How does a small helical protein grip a surface where acidic and basic side chains lie among threonines and hydrophobic patches? It has to cover nonpolar groups without stranding charges away from water. That is the problem posed by this target, a bacterial 2Fe-2S ferredoxin-type domain-containing protein.

Target sequence: MPKIRILPLDREIDAQAGQTIMAAARDSGLYWPTTCGGQAICTTCLCRIEAGAENLDEIGRSELRTMTEERSEAMVRENNLRLACQARISGDVTVNKRGVRDD

Starting minibinder, 87 residues: HVRLARRAFLNYGEFVRGESPALAELARRSKKRFLEIVPPDDARLIRDYFYYQLGTAELEAKDDPALLAEITRVGARVKRVIERANQ

Predicted structure:
């Protein structure tokens, strides 16, 4: 069963393969910052993948377009930035996102 | 408290703009987007946008320890104001 470690909160949660990072956090009782509710039209759910990026699906075209409205594609790729509402898990990952909290 | 939180967020954005030329355009776009979509009395969305901007500023400053420390220190002060509005 894939696990997600969420920093700086320092919480480890269970995820199901194919689940988005944000959906797994919500199922574990966490609030994940978002303004669009997971529609990939805002960047508020954006997180940095600190480990296990190979265990996520490829960044989507719409996902990348949304992030590059505010930053370069190089910044996105070099720092492993993903929208938590879009990034689907196939194995263990560690993510960094300020503002994730118990709900 | 929400009016103070909104003012604190906007002031933090101007601080980041002045302290990080590499983030100047991002900070400008983030402010414009914030003013368009976050209601002035929505303390939760103000907090969400603050954490987004803080994380972005810290990432941009990651290779400049003095700048990173200053961004984080000022951000901690703003965080206290914003969290109070969210109880």
């Amino acid at each position: 069963m894939p696990k997600i470690r969420i920093l700086p909160l320092d919480r480890e949660i269970d995820a199901q393969a194919g689940q988005t990072i944000m959906a797994a956090a919500r199922d574990s009782g966490l609030y994940w910052p978002t303004t669009c509710g997971g529609q990939a039209i805002c960047t508020t759910c954006l997180c940095r993948i600190e480990a296990g990026a190979e265990n996520l699906d490829e960044i989507g075209r719409s996902e990348l377009r949304t992030m590059t409205e505010e930053r370069s594609e190089a910044m996105v790729r070099e720092n492993n930035l993903r929208l938590a509402c879009q990034a689907r898990i196939s194995g263990d990952v560690t993510v960094n996102k300020r503002g994730v909290r118990d709900d | 408290h929400v009016r103070l939180a909104r003012r604190a967020f906007l002031n933090y954005g101007e601080f980041v703009r002045g302290e990080s030329p590499a983030l100047a355009e991002l900070a400008r776009r983030s402010k414009k987007r914030f003013l368009e979509i976050v209601p002035p009395d929505d303390a939760r969305l103000i907090r969400d946008y603050f954490y987004y901007q803080l994380g972005t500023a810290e990432l941009e400053a990651k290779d400049d320890p003095a700048l990173l420390a200053e961004i984080t220190r000022v951000g901690a002060r703003v965080k206290r104001v914003i969290e109070r509005a969210n109880q």

Every structure and binding outcome here is a computed prediction, with no measurement behind it. Substitutions are always in the binder, and each mutant is made from and compared with the template, the best design so far.

Problem: Rank T to S at position 56 against the template: which is predicted to bind more strongly?

Solution: The mutant, which becomes the template. In helix 3, T56 only grazes target R71, whereas S56 hydrogen-bonds to it. Dropping the methyl group may let the hydroxyl turn toward the arginine.

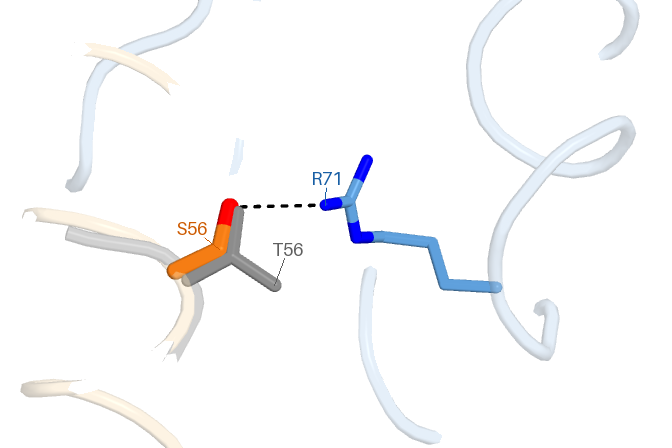
T to S at position 56 beside target R71, with the old side chain gray, the new one orange and the target's residues blue. Only one of the repeated predictions is pictured each time, with dashes for its possible hydrogen bonds; only those that persist from model to model count as bonds in the text.

Problem: After G to W at position 55, does the binder bind more or less avidly?

Solution: Far less avidly, by prediction. G55 in helix 3 has no lasting target contact, and the mutant has no reliable bound arrangement. There is probably no room for an indole here.

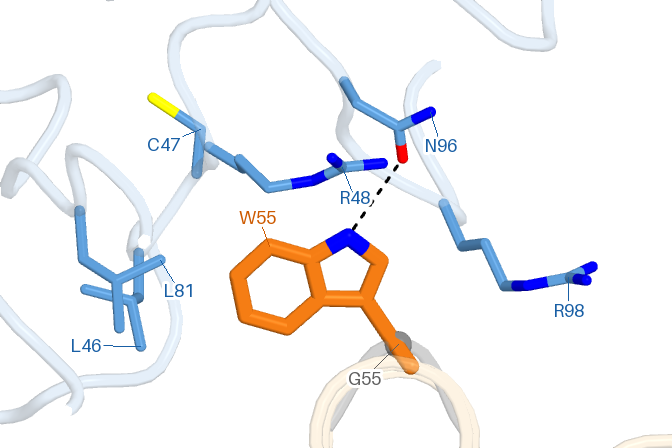
G to W at position 55, with target residues including L46, R48, L81 and R98.

Problem: Is R to Q at position 44 favourable or unfavourable for binding?

Solution: Neither; it is predicted to be neutral, and the template stays. Glutamine keeps this helix 3 position's hydrogen bond to target Y31 but not its packing, while target R101 switches its salt bridge from binder E83 to D48. The positive charge at 44 seems dispensable.

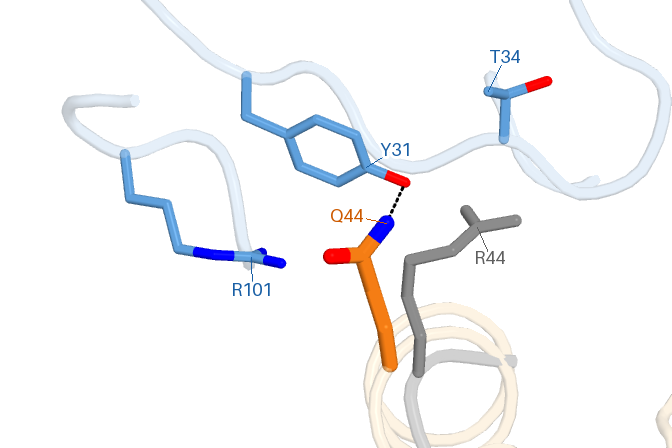
R to Q at position 44, with target Y31, T34 and R101.

Problem: Combining R to K at position 29, E to P at 58, T to I at 72 and E to D at 83 would impair recognition. True?

Solution: True; predicted recognition is greatly impaired, with no dependable complex. In the template, R29 lies against target E70, T72 brushes target R98, and E58 and E83 form salt bridges with target R98 and R101 respectively. Proline could both remove a bridge and distort helix 3, but its effect is not isolated.

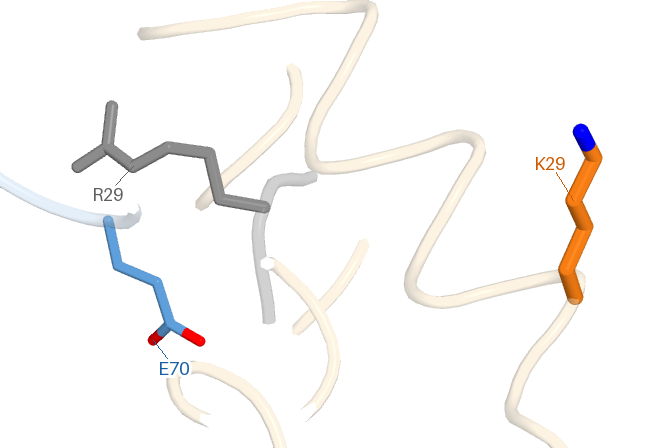
R to K at position 29, overlaid on the template's pose beside target E70.

Problem: Which should bind more strongly, the template or the mutant with Y to D at position 49?

Solution: The template, by a wide predicted margin. Y49 in helix 3 lightly touches target T44 and E70, and the mutant cannot be placed with confidence. A carboxylate near that glutamate plausibly meets repulsion.

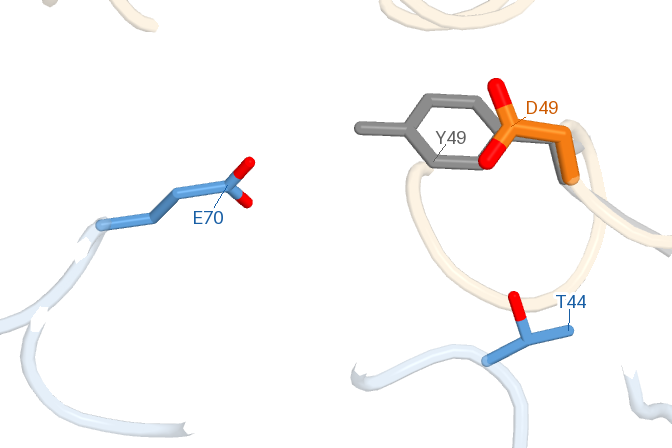
Y to D at position 49, with target T44 and E70.

Problem: After S to Q at position 30, is binding more or less avid?

Solution: More avid, as modelled, and the mutant becomes the template. S30 in helix 2 has no regular partner, but the longer glutamine reaches target E70 with a hydrogen bond, which may explain the gain. Elsewhere, binder D48 replaces E83 as the partner of target R101.

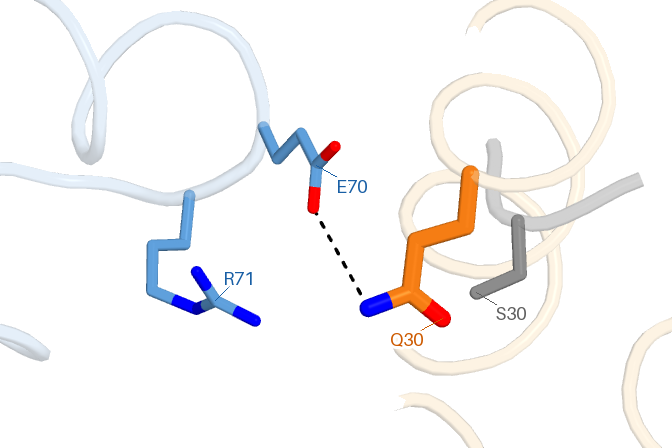
S to Q at position 30, with target E70 and R71.

Problem: State whether this set is favourable or unfavourable: R to E at position 29, Y to M at 51, Y to A at 52 and L to A at 59.

Solution: Highly unfavourable in the prediction, which finds no trustworthy binding mode. Template R29 contacts target E69 and E70, where an acid may be repelled. Along helix 3, Y51 covers target R98 and G99, Y52 sits against target T43, T44 and L46, and L59 meets the patch around target M75 and L81. Much of this packing probably goes, though no single substitution can be blamed.

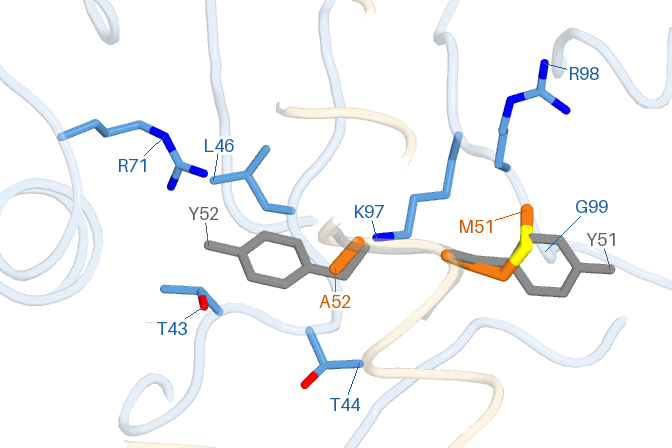
Y to A at position 52 and Y to M at 51, overlaid on the template's pose near target T43, T44, L46, R98 and G99.

Problem: Together, L to Q at position 26, Q to H at 30, R to N at 33 and R to Y at 44 would impair recognition. True?

Solution: True; computed recognition falls sharply, leaving the binder's placement uncertain. Template L26 and Q30 contact target E70, R33 engages target E69 and the backbone of target I41, and R44 hydrogen-bonds to target Y31. Disrupting helix 2's contacts is a plausible cause, but the effects cannot be separated.

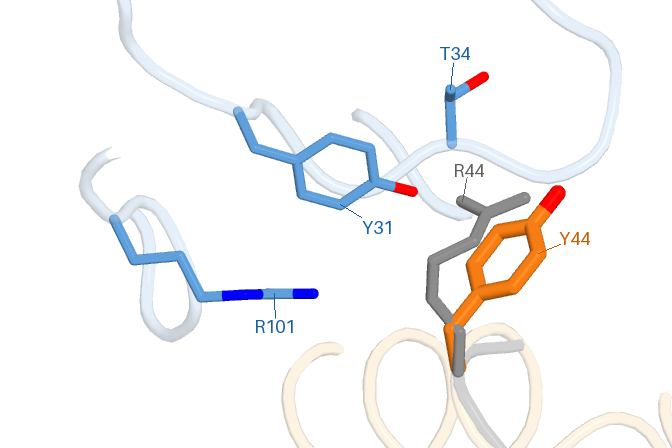
R to Y at position 44, overlaid on the template's pose with target Y31, T34 and R101.

Problem: Rank E to D at position 58 against the template: which binds more strongly?

Solution: The template is predicted to be far stronger. E58 in helix 3 forms a salt bridge with target R98, while the mutant has no reliable fit. Aspartate keeps the charge but is one methylene shorter, suggesting that reach matters.

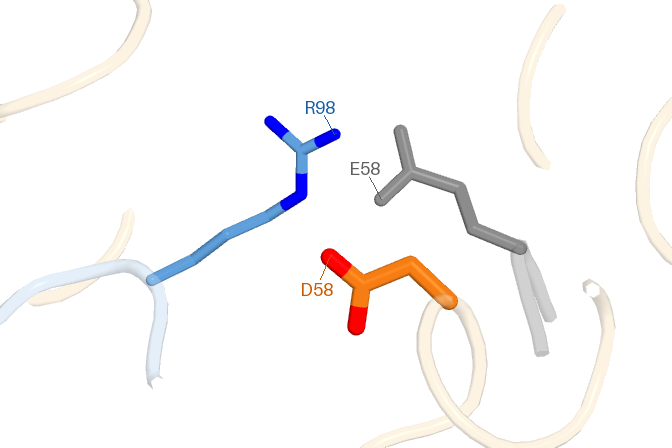
E to D at position 58, with target R98.

Problem: After K to Y at position 62, does the binder hold the target more or less avidly?

Solution: Much less avidly, according to the prediction. K62 in helix 3 merely skims target N79, yet tyrosine leaves no convincing complex. So faint a contact does not explain the loss; ring bulk or the missing charge might.

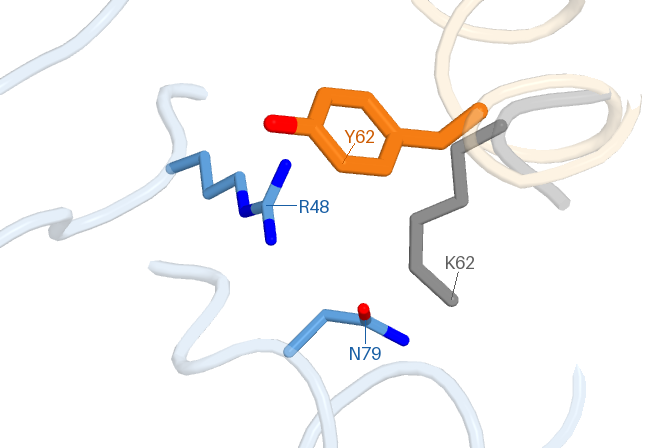
K to Y at position 62, overlaid on the template's pose with target R48 and N79.

Problem: Is Y to D at position 52 favourable or unfavourable?

Solution: Strongly unfavourable for modelled binding. Y52 in helix 3 hydrogen-bonds to target T43, E70 and R71 and rests against a surface including target T44 and L46. Aspartate gains a salt bridge to target R71, but gives up the packing and brings its negative charge close to target E70. Those costs apparently outweigh the bridge.

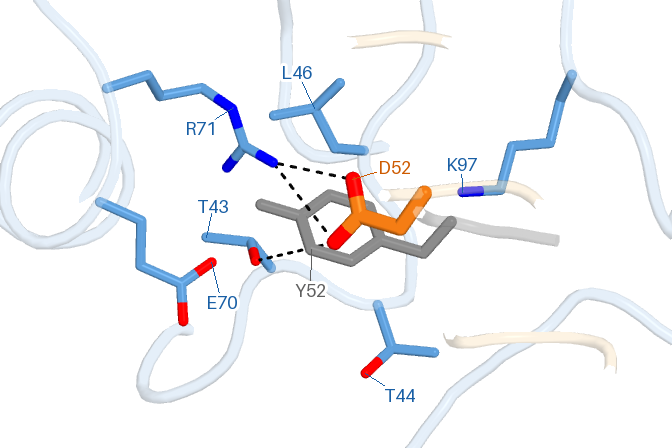
Y to D at position 52, with target T43, T44, L46, E70 and R71.

Problem: Combining I to T at position 37, Y to D at 52, A to E at 69 and T to S at 72 would impair recognition. True?

Solution: True, predicted recognition is impaired. Packing of I37 on target T35 dwindles to a light touch, and D52 again sits near target E70, despite bonding to target T43 and R71. The binder's new E69 and S72, in helix 4, make no sustained contact. The previous mutant makes D52 a likely contributor.

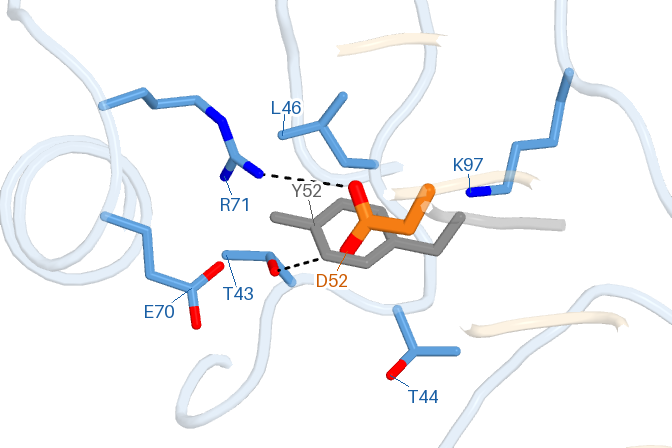
Y to D at position 52, among target T43, T44, L46, E70 and R71.

Problem: Which binds more strongly, the template or the mutant with D to S at position 42?

Solution: The mutant is predicted to be stronger and becomes the template. Neither side chain at this loop position steadily touches the target, and binder L45 loses its packing on target T35. The contacts do not explain the gain.

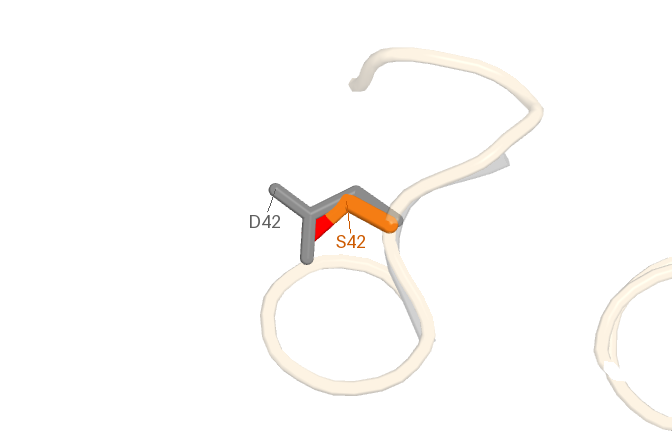
D to S at position 42, with no target residue near enough to draw.

Problem: With S42 in place, does Y to D at position 52 make binding more or less avid?

Solution: Less avid, as computed. Aspartate hydrogen-bonds to target T43 and pairs with target R71, but again loses the ring's packing and approaches target E70. Polar bonds seem insufficient to offset those penalties.

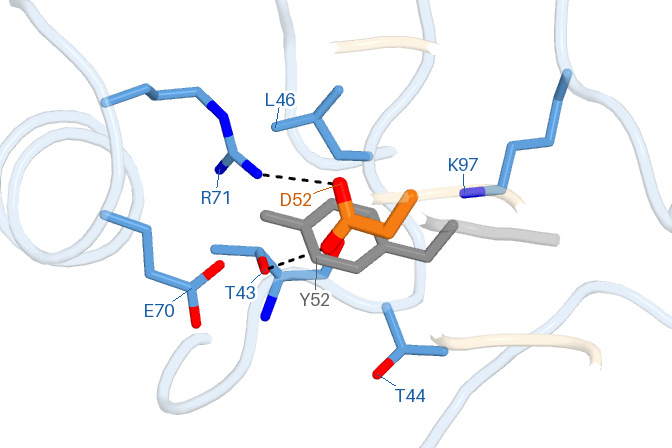
Y to D at position 52, near target T43, T44, L46, E70 and R71.

Problem: State whether Y to Q at position 49 is favourable or unfavourable.

Solution: Neither; predicted binding is about the same, so Y49 stays. Glutamine adds hydrogen bonds to target T35 and T44, perhaps offset as binder Q30 loses its bond to target E70 and binder Y52 loses some packing. Since the ring is replaceable, aspartate's earlier penalty here probably reflects its charge or shortness.

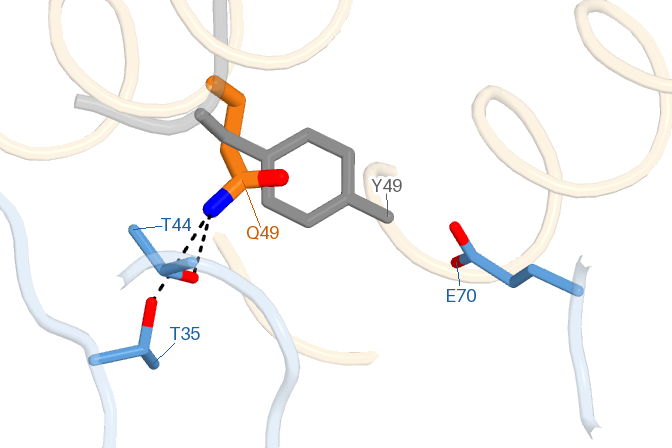
Y to Q at position 49, with target T35, T44 and E70.

Problem: Together, G to F at position 13, E to Q at 19, E to S at 25 and Y to I at 52 would impair recognition. True?

Solution: Not true; predicted recognition improves greatly, and all four enter the template. Positions 13 and 19 in helix 1 and 25 in helix 2 have no persistent target contact before or after. I52 packs on target T44 alone, giving up tyrosine's hydrogen bonds. Meanwhile, binder L26 moves from target E70 to R71, R29 bonds to the backbone of target T68, and R33 packs on target E70. A compact nonpolar residue may let helix 2 settle differently, though the other substitutions could contribute through the fold or overall charge.

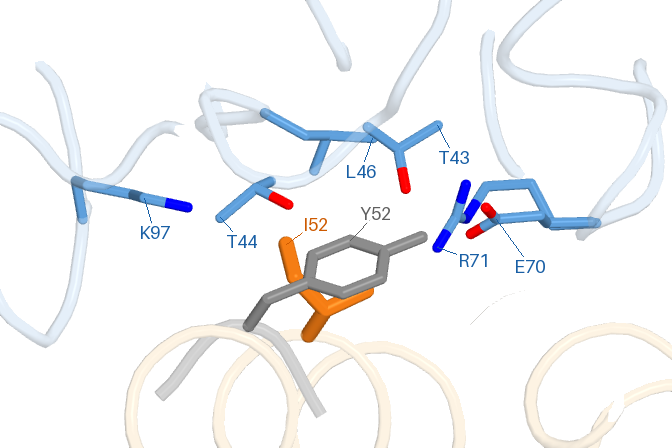
Y to I at position 52, with target T43, T44, L46, E70 and R71.

Problem: Rank S to L at position 56 against the template: which binds more strongly?

Solution: The template, by a large computed margin. Leucine packs against target R71 and M75 but cannot keep serine's hydrogen bond to the arginine, and binder L26 and R29 lose their new contacts. Since threonine also trails serine, this position seems to suit a very small polar side chain.

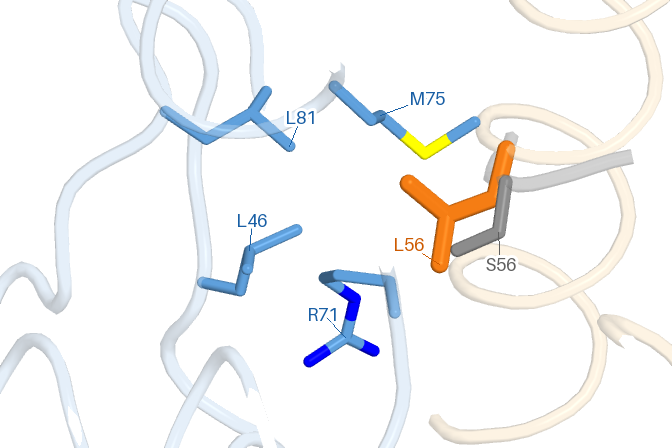
S to L at position 56, with target L46, R71, M75 and L81.

Problem: After I to F at position 52, is binding more or less avid?

Solution: Far less avid, by prediction. Phenylalanine extends the packing from target T44 to T43, L46 and E70, yet binder L26, R29 and R33 lose the contacts that arrived alongside isoleucine. A ring here may hold helix 2 out of its preferred position, so more local contact need not mean a better interface.

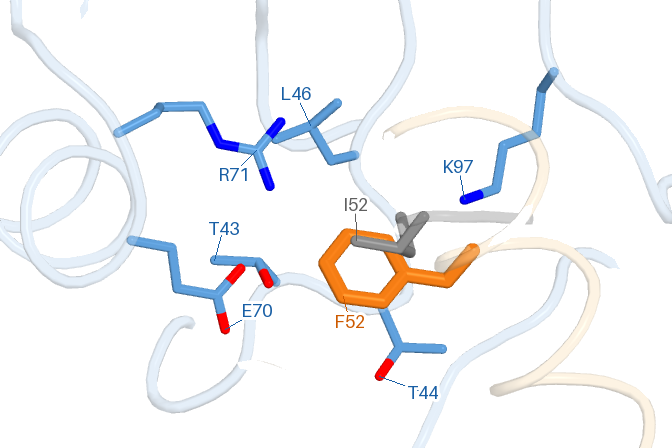
I to F at position 52, with target T43, T44, L46, E70 and R71.

Problem: Is E to F at position 83 favourable or unfavourable?

Solution: Neither; it is modelled as neutral and is not kept. By now E83 in helix 4 only grazes target R101, and phenylalanine finds no steady partner, so there is apparently little to lose or gain.

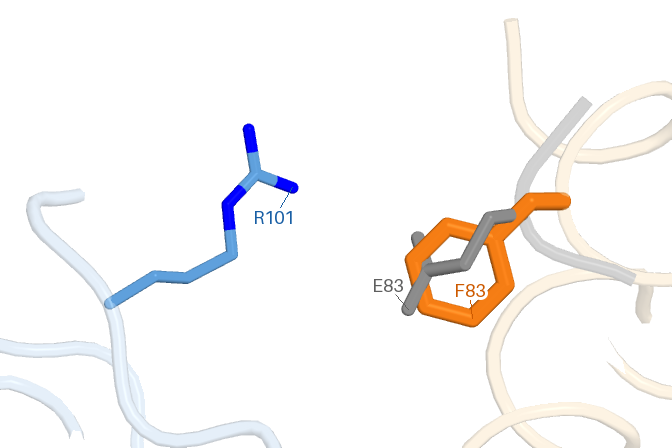
E to F at position 83, with target R101.

The best design overall carries G to F at position 13, E to Q at 19, E to S at 25, S to Q at 30, D to S at 42, Y to I at 52 and T to S at 56. It is predicted to bind far better than the start, with a confidently modelled interface.

Final sequence: HVRLARRAFLNYFEFVRGQSPALASLARRQKKRFLEIVPPDSARLIRDYFYIQLGSAELEAKDDPALLAEITRVGARVKRVIERANQ

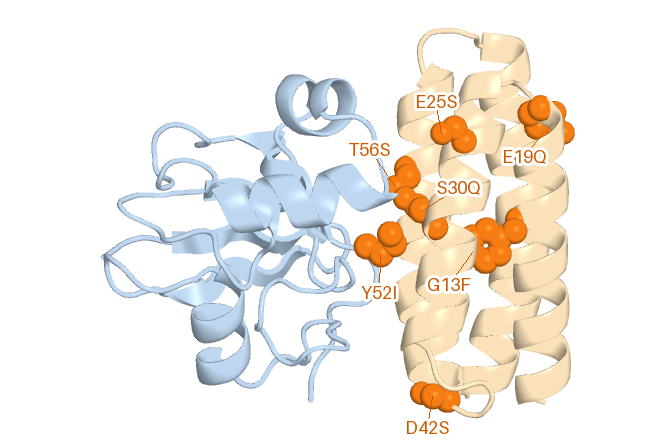
The final complex, with the target pale blue, the binder pale orange and side chains that differ from the start as orange spheres.

What does this target want? The predictions favour an interface carried by binder helix 3: hydrogen-bonding residues at 44 and 48 for target Y31, Y51 and L54 against target R98, a full-length glutamate at 58 to pair with that arginine, and L59 on target M75, N79 and L81. Between them, they favour compact, nonpolar isoleucine at 52 against target T44, glycine at 55, and serine at 56 bonding to target R71. Helix 2 adds L26 against target R71, Q30 against target E70, I37 against target T35, and arginines at 29 and 33 that reach the target's backbone.

The predictions disfavour aspartate at 49 or 52 near target E70, phenylalanine at 52, bulky residues at 55 or 56, a shortened acid at 58 and tyrosine at 62.